Designing a minibinder against a bacterial superoxide dismutase

The binder covered a mixed surface on superoxide dismutase from Pseudomonadota. A helical stretch of the target presented aliphatic side chains and a tryptophan, bordered by arginines, a lysine and a glutamate. Beside it, a strand carried an isoleucine and a phenylalanine and led into a loop with backbone groups available for hydrogen bonding. All structures and outcomes here came from computational prediction, and real binding may differ.

Target sequence: MKLLCLDVPQPGARLEKYAPHIRDEVRHAWKLYKSGAMRDIYFRQDRPGVSIIAEFASVEEAREALAQFPLAKVGLIDWEIIPLGPFVNWEILFAPAETGRVGGA

Starting binder sequence: HHHDDDDDDDEDEEDLEAALAEMVELLRELIEEFRKAMSKGDASSDEIFELLFELFYVYYYLYPNLGPDELMKLLRQ

Modelled complex:
Amino acid sequence: MKLLCLDVPQPGARLEKYAPHIRDEVRHAWKLYKSGAMRDIYFRQDRPGVSIIAEFASVEEAREALAQFPLAKVGLIDWEIIPLGPFVNWEILFAPAETGRVGGA
Amino acid sequence: HHHDDDDDDDEDEEDLEAALAEMVELLRELIEEFRKAMSKGDASSDEIFELLFELFYVYYYLYPNLGPDELMKLLRQ
């Protein structure tokens, strides 16, 4: 299943606390990216943080994998995990032979 | 007399400066690793992409605290 995963900074989280962990954090992100579990990662522009599009069998599997990030292990972040489904309304673009409005969502 | 509310933010400012310096040195190291990988001729595409991924990830945490002029200096070295 596809999931949106958002880091949730905990009280006291700040750059100086992250700095000792950043290289290991990035290497863990790369491992998940290379394995195909992390499909995309985006840096948030509204606050420091990431938005991850992930693929796991369940929310529980995603939670267990994301908990292995060094920043999560040390309690500087938590994870908000939101299961996603496809935007089914795209189906109206591929409706056959009729004028488009056969079974839109 | 000005009675500012003194807290431990002065220690945090020095810790921030030390963390920024540590992360700038990590960024310099990653740039050099990237240059070496590009010059070898046999570096895998995965090795190159991992280095780029690390570079931008470290830069992201530096960006709010590292001015664009300092970044350009690093990229030009």
């Amino acid at each position: 299943m596809k999931l949106l995963c958002l880091d949730v900074p905990q009280p006291g989280a700040r750059l100086e606390k992250y700095a000792p962990h950043i290289r290991d954090e990035v290497r863990h992100a790369w491992k998940l990216y290379k394995s195909g579990a992390m499909r995309d990662i985006y840096f948030r522009q509204d606050r420091p943080g990431v938005s991850i599009i992930a693929e796991f069998a369940s929310v529980e599997e995603a939670r267990e994998a994301l908990a292995q990030f060094p920043l999560a292990k040390v309690g500087l972040i938590d994870w908000e995990i939101i299961p996603l489904g496809p935007f089914v309304n795209w189906e109206i673009l591929f409706a056959p032979a009729e004028t488009g409005r056969v079974g839109g969502a | 007399h000005h009675h500012d509310d003194d807290d431990d933010d002065d220690e945090d400012e020095e810790d921030l400066e030390a963390a920024l310096a540590e992360m700038v040195e990590l960024l310099r190291e990653l740039i050099e690793e990237f240059r070496k990988a590009m010059s070898k001729g046999d570096a895998s595409s995965d090795e190159i992409f991992e280095l780029l991924f690390e570079l931008f990830y470290v830069y992201y945490y530096l960006y709010p605290n590292l001015g664009p002029d300092e970044l350009m200096k690093l990229l030009r070295q």

The 77-residue binder met this surface with two helices. The first ran past target residues Arg14 to Arg23, while the second crossed Trp30, Val26 and Phe43 and reached the loop. Each trial made one or more replacements in the parent sequence, meaning the best design up to that point.

1. F49E replaced a phenylalanine in the second helix that rested against target Trp30. Predicted affinity was higher, and the replacement was carried forward. Glu49 still lay against Trp30, so the contacts did not explain the gain. Possibly glutamate suited a partly exposed site, with its methylenes on the ring and its charge in water.

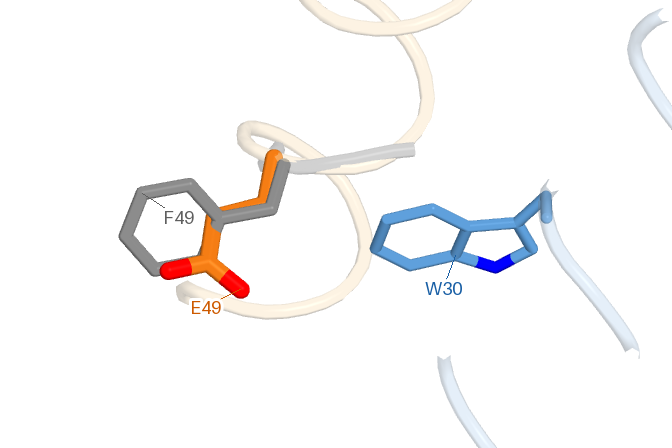
F49E beside target Trp30, with the old side chain in gray, the new one in orange and the target in blue. In every panel, a dashed line is a polar contact in that particular model; the text goes by what most predictions agree on, which may be fewer bonds.

2. L16D put an aspartate in the first helix, where leucine had touched target Leu15. Predicted affinity was far lower, and the parent sequence stayed. The binder could not be placed reliably on the target. Exchanging a hydrophobic contact for a charge was apparently costly in this particular sequence.

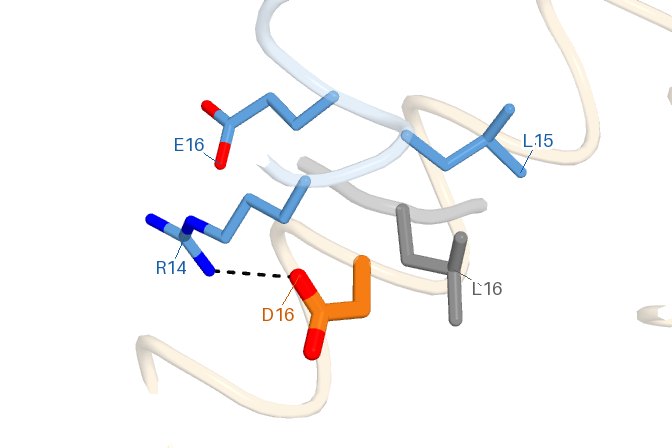
L16D with target Arg14, Leu15 and Glu16.

3. D12E, D15N, L16K and E50Q were made together. Binder Asp12 had formed a salt bridge with target Arg14, Asp15 and Leu16 had touched target Glu16 and Leu15 respectively, and Glu50 had hydrogen-bonded to target Trp30. Predicted affinity was about the same, and none was kept. The salt bridge and the Leu15 contact disappeared, but Gln50 preserved the hydrogen bond, which needed no charge. Shifts in second-helix packing may have offset the losses.

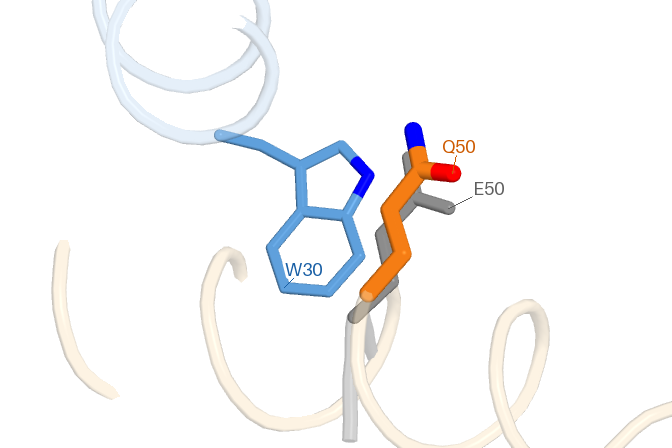
E50Q with target Trp30.

4. L16M, Y57F and Y60V altered both helices. Binder Leu16 had contacted target Leu15, and Tyr57 had covered target Val26, Ile41 and Phe43. Binder Tyr60 had touched target Phe43 and hydrogen-bonded to the loop backbone. The variant had far lower predicted affinity and was dropped. Its placement was uncertain. Losing the Tyr57 hydroxyl, or putting a beta-branched valine in a helix, might have contributed, but neither was tested alone.

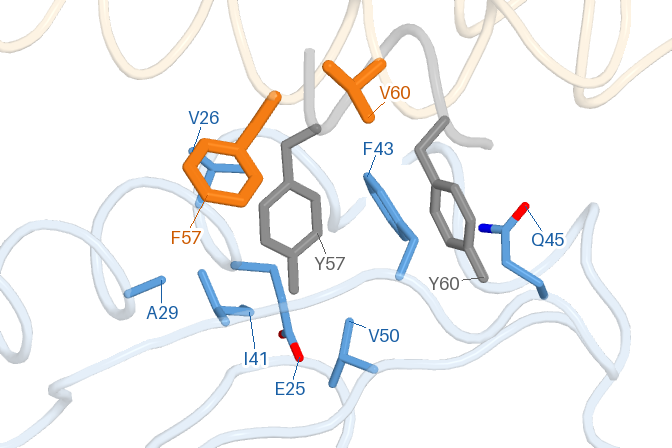
Y57F and Y60V with target residues including Val26, Ile41 and Phe43.

5. D12E alone lengthened the binder side chain paired with target Arg14. Predicted affinity was essentially unchanged, so Asp12 remained. Glu12 lost the salt bridge and only grazed target Glu16, suggesting that this ion pair contributed little, as is common for charges exposed to water.

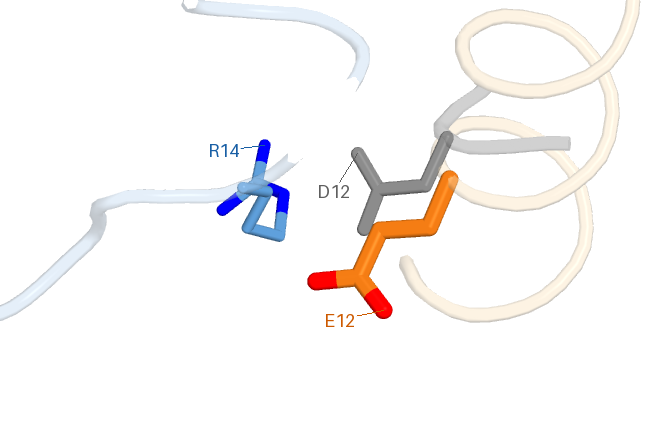
D12E with target Arg14.

6. D12E was combined with D15L and E33Y. Binder Asp12 and Glu33 had paired with target Arg14 and Arg23 respectively, while Asp15 had lain against target Glu16. Predicted affinity came out far lower, and the set was discarded. No dependable complex emerged. Since D12E alone had been neutral, the cost probably involved one or both of the other replacements, each of which removed an acid near target arginines.

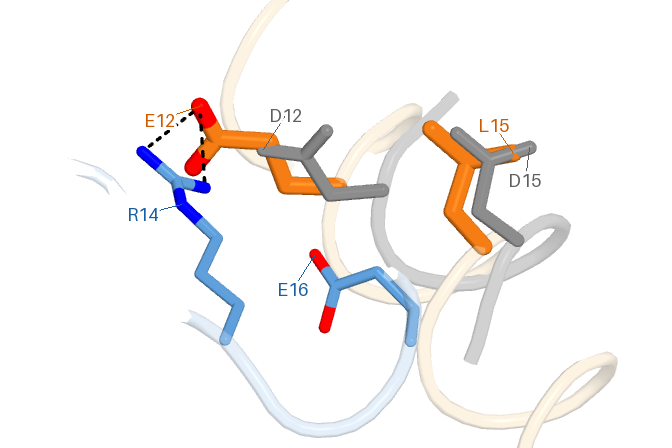
D12E and D15L with target Arg14 and Glu16.

7. N65Y replaced an asparagine near the end of the second helix that touched target Leu15. With higher predicted affinity, this variant became the parent sequence. Tyr65 also met Leu15, and its ring plausibly offered the leucine a broader nonpolar partner. Elsewhere, binder Phe53 reached target Tyr33 and binder Tyr57 reached target Ala29, although some contacts were lost, including the hydrogen bond to target Trp30.

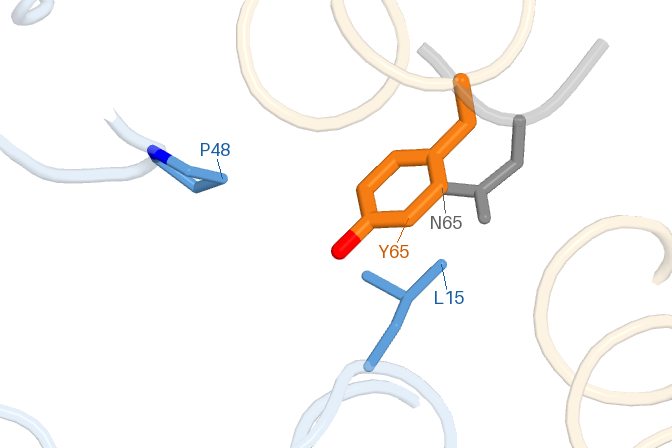
N65Y with target Leu15 and Pro48.

8. H2Y, D15E and P64Q came next. Binder His2 had no lasting target contact, Asp15 had touched target Glu16, and Pro64 had only brushed target Pro48. Predicted affinity hardly moved, and the parent sequence was retained. Gln64 lay against target Phe43 and Pro48 and hydrogen-bonded to the Arg44 backbone. Binder Glu15 paired with target Arg14 but also approached target Glu16, where repulsion may have cancelled the gains.

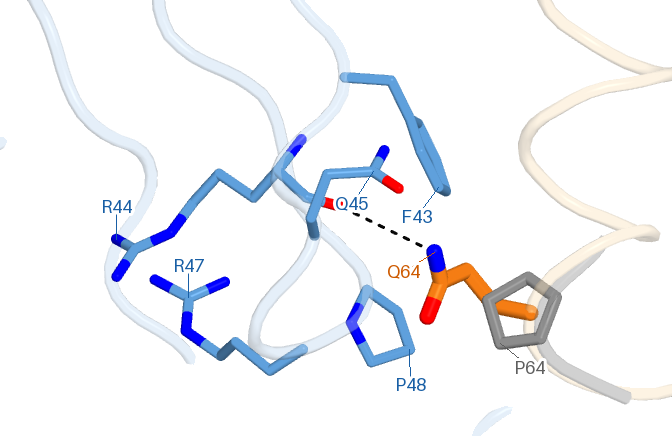
P64Q with target Phe43, Arg44, Gln45, Arg47 and Pro48.

9. E54L replaced a glutamate in the middle of the second helix that leaned on target Val26. Predicted affinity was far lower, so Glu54 stayed. The variant had no well-defined position on the target. Although leucine could suit a valine neighbour, Glu54 had paired with target Arg23 and Arg27 in the starting design, and these positive surroundings probably favored an acid.

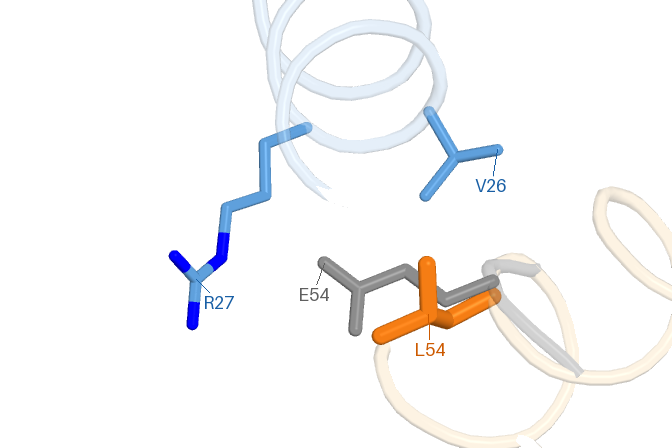
E54L overlaid on the parent's pose, with target Val26 and Arg27.

10. L26P changed a first-helix leucine that rested on target Arg23. The result was a far lower predicted affinity, and the replacement was rejected. No trustworthy contacts could be read. Proline lacks the backbone hydrogen needed within a helix, so it likely distorted the binder as well as removing the leucine contact.

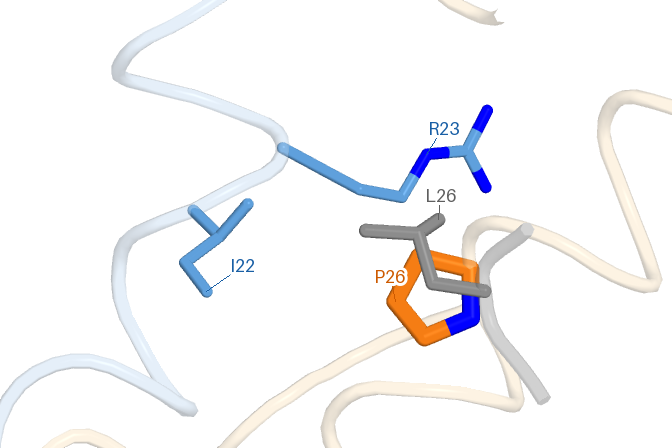
L26P with target Ile22 and Arg23.

11. L16D, M23L and P64Q were made together. Binder Leu16 had touched target Leu15, Met23 had spanned target Leu15, Ala19 and Ile22, and Pro64 had skimmed target Pro48. Predicted affinity was higher, and all three entered the parent sequence. Asp16 stayed against target Leu15 and hydrogen-bonded to the Glu16 backbone, while Leu23 covered target Ala19 and Ile22. Gln64 met target Phe43 and Pro48 and bonded to the Gly49 backbone. L16D alone had been damaging and P64Q had belonged to a neutral set, so the benefit probably depended on context, perhaps on binder Leu23 or Tyr65.

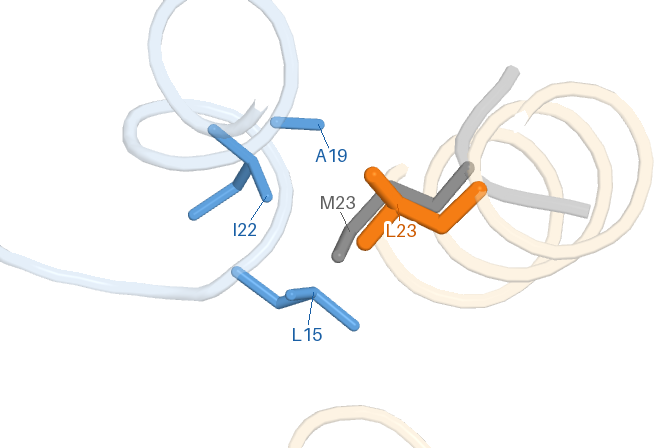
M23L with target Leu15, Ala19 and Ile22.

12. L23Q, E33G and E50S changed three contacting residues. Binder Leu23 had covered target Ala19 and Ile22, Glu33 had paired with target Arg23, and Glu50 had lain on target Trp30. Predicted affinity was far lower, and nothing was kept. The binding arrangement became uncertain. A polar amide on a hydrophobic patch, a helix-weakening glycine and a shorter side chain at the tryptophan were all plausible causes.

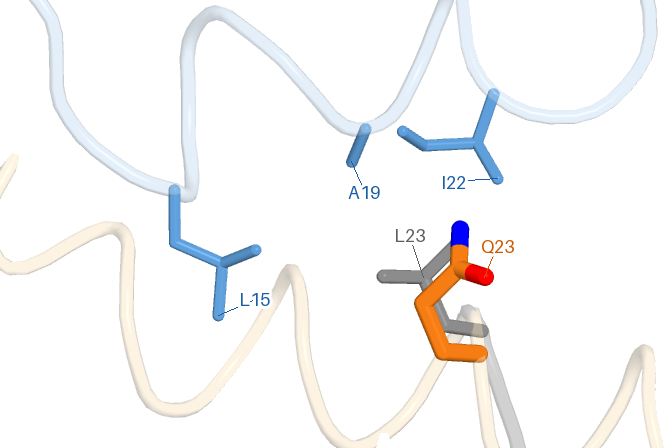
L23Q overlaid on the parent's pose, with target Leu15, Ala19 and Ile22.

13. H2Y, D46E, Y60G and Y61L followed. Binder His2 had no stable partner, and Asp46 had paired with target Lys34. Both binder tyrosines had touched target Phe43, with Tyr61 also reaching target Leu15 and Ile22. This set gave higher predicted affinity and was adopted. Glu46 kept the salt bridge and added packing against Lys34, Leu61 held target Ile22, and Gly60 scarcely reached Phe43. Binder Gln64 gained a hydrogen bond to the target Arg44 backbone. Smaller side chains may have let the helix settle against the loop, though no replacement could be credited individually.

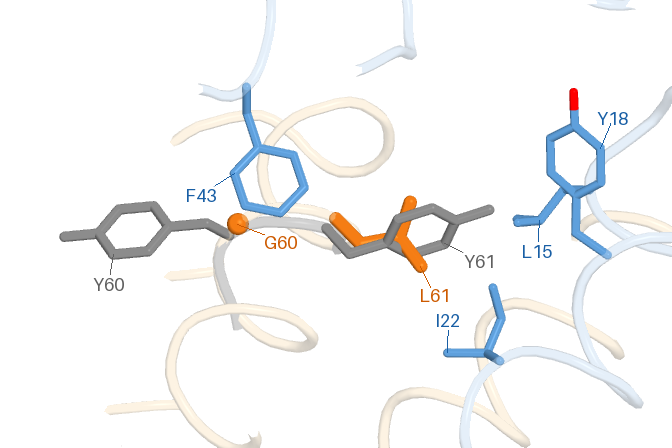
Y61L and Y60G with target Leu15, Tyr18, Ile22 and Phe43.

14. F53I, Y57L and Q64E ran along the second helix. Phe53 had contacted target Ala29, Trp30, Tyr33 and Met38, Tyr57 had covered target Val26, Ala29, Ile41 and Phe43, and Gln64 had bonded to the target loop. Predicted affinity fell far below that of the parent sequence, which stood. No reliable placement was found. The smaller aliphatic residues probably filled the surface less well than the rings, and a charged glutamate could not donate hydrogen bonds as glutamine could.

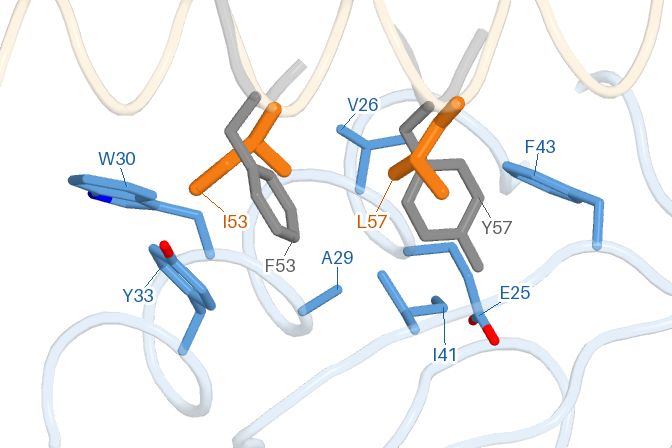
F53I and Y57L overlaid on the parent's pose, with target residues including Val26, Trp30, Tyr33 and Phe43.

15. D15Q, A19F, Q64I and Y65F were combined. Binder Asp15 and Ala19 had touched target Glu16, and binder Ala19 and Tyr65 had touched target Leu15. Gln64 had bonded to the target loop and, like Tyr65, contacted target Pro48. Predicted affinity was far lower, and the set was dropped. Phe19 reached target Leu15, Ala19 and Ile22, and Phe65 preserved the tyrosine's contacts. However, Ile64 lost the loop hydrogen bonds, and binder Asp12 and Asp16 lost interactions with target Arg14. Added hydrophobic contact apparently did not repay these losses.

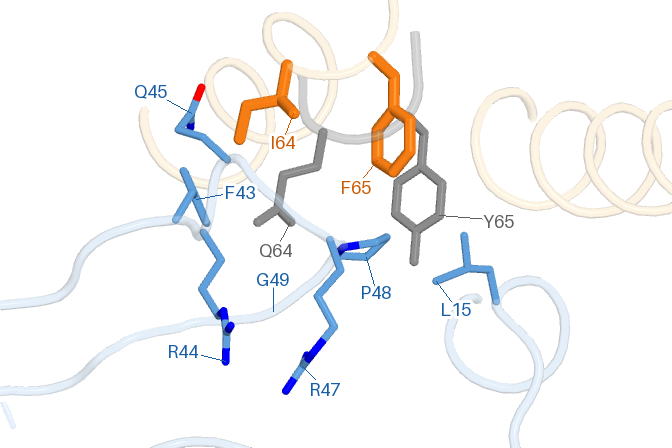
Q64I and Y65F with target residues including Leu15, Phe43, Arg44, Pro48 and Gly49.

16. D12G, A19V, E33D and Y65I were tried together. Binder Asp12 had engaged target Arg14, and Glu33 had only grazed target Arg23. Binder Ala19 had sat against target Leu15 and Glu16, and Tyr65 against target Leu15 and Pro48. Far lower predicted affinity left the parent sequence in place. The complex was too uncertain to interpret, but beta-branched valine and isoleucine may have fitted poorly around Leu15, and glycine may have loosened the first helix.

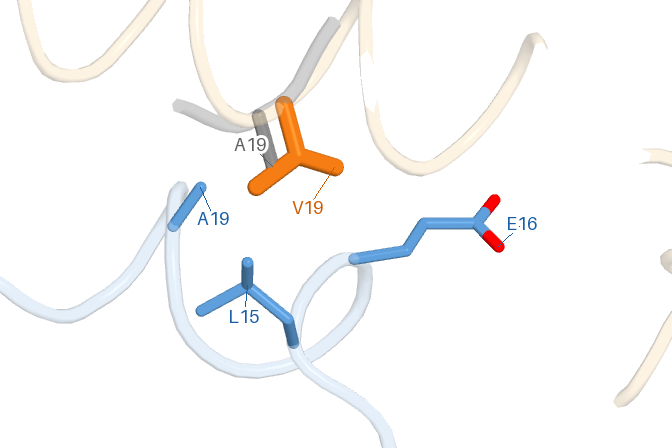
A19V with target Leu15, Glu16 and Ala19.

17. H1S, D15E and L30Y changed the terminus and first helix. Binder His1 had no persistent contact, Asp15 had lain against the like-charged target Glu16, and Leu30 had just reached target Arg23. Predicted affinity was higher, and all three were kept. The new residues made much the same contacts as the old, while target Arg23 exchanged its salt bridge with binder Glu54 for one with Glu29. These contacts offered no clear explanation for the gain.

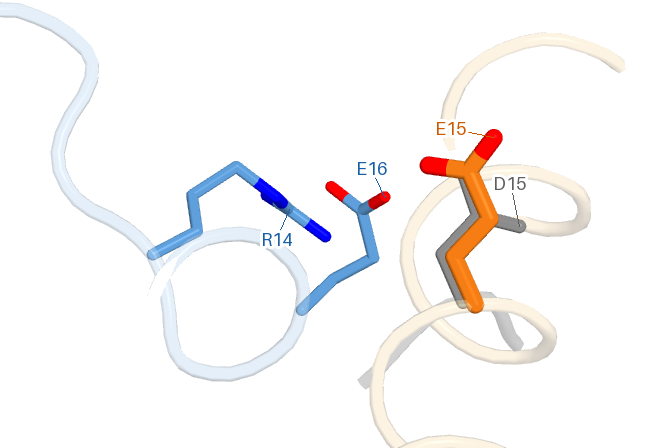
D15E with target Arg14 and Glu16.

The design from trial 17 was the best overall, with a confidently modelled interface and far higher predicted affinity than the start. It carried H1S, H2Y, D15E, L16D, M23L, L30Y, D46E, F49E, Y60G, Y61L, P64Q and N65Y.

Final binder sequence: SYHDDDDDDDEDEEEDEAALAELVELLREYIEEFRKAMSKGDASSEEIEELLFELFYVYGLLYQYLGPDELMKLLRQ

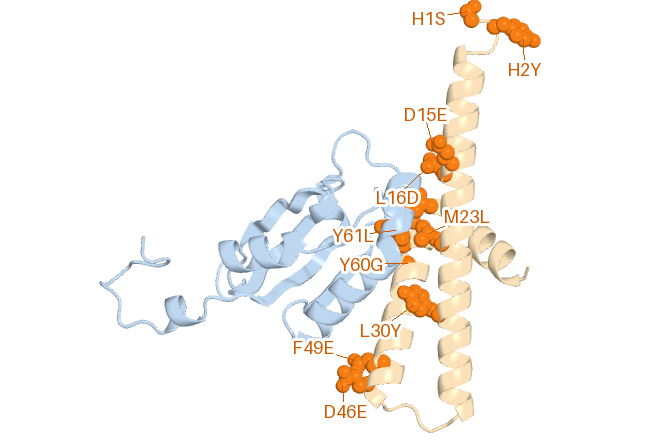
The final complex, with the target in pale blue, the binder in pale orange and side chains that differ from the start as orange spheres.

The predictions favored a hydrophobic centre with polar edges. Aromatic binder residues Phe53 and Tyr57 covered the target from Trp30 to Phe43, although neither was varied alone. Binder Ala19, Leu20, Leu23, Leu61 and Tyr65 supplied nonpolar surface around target Leu15 and Ile22, while positions 49, 60 and 61 did not need rings. At the edges, the favored design used Gln64 to hydrogen-bond to the target loop, and acids at 12, 16, 29 and 46 to meet target Arg14, Arg23 and Lys34, with Asp16 accepted only in combination. Single replacements gave the clearest support to glutamate at 49 and 54 and tyrosine at 65.

The predictions disfavored proline within the first helix and leucine in place of Glu54. With less certainty about individual causes, they also disfavored sets that replaced binder Phe53, Tyr57, Gln64 or Glu33, enlarged binder Ala19, or made position 23 polar.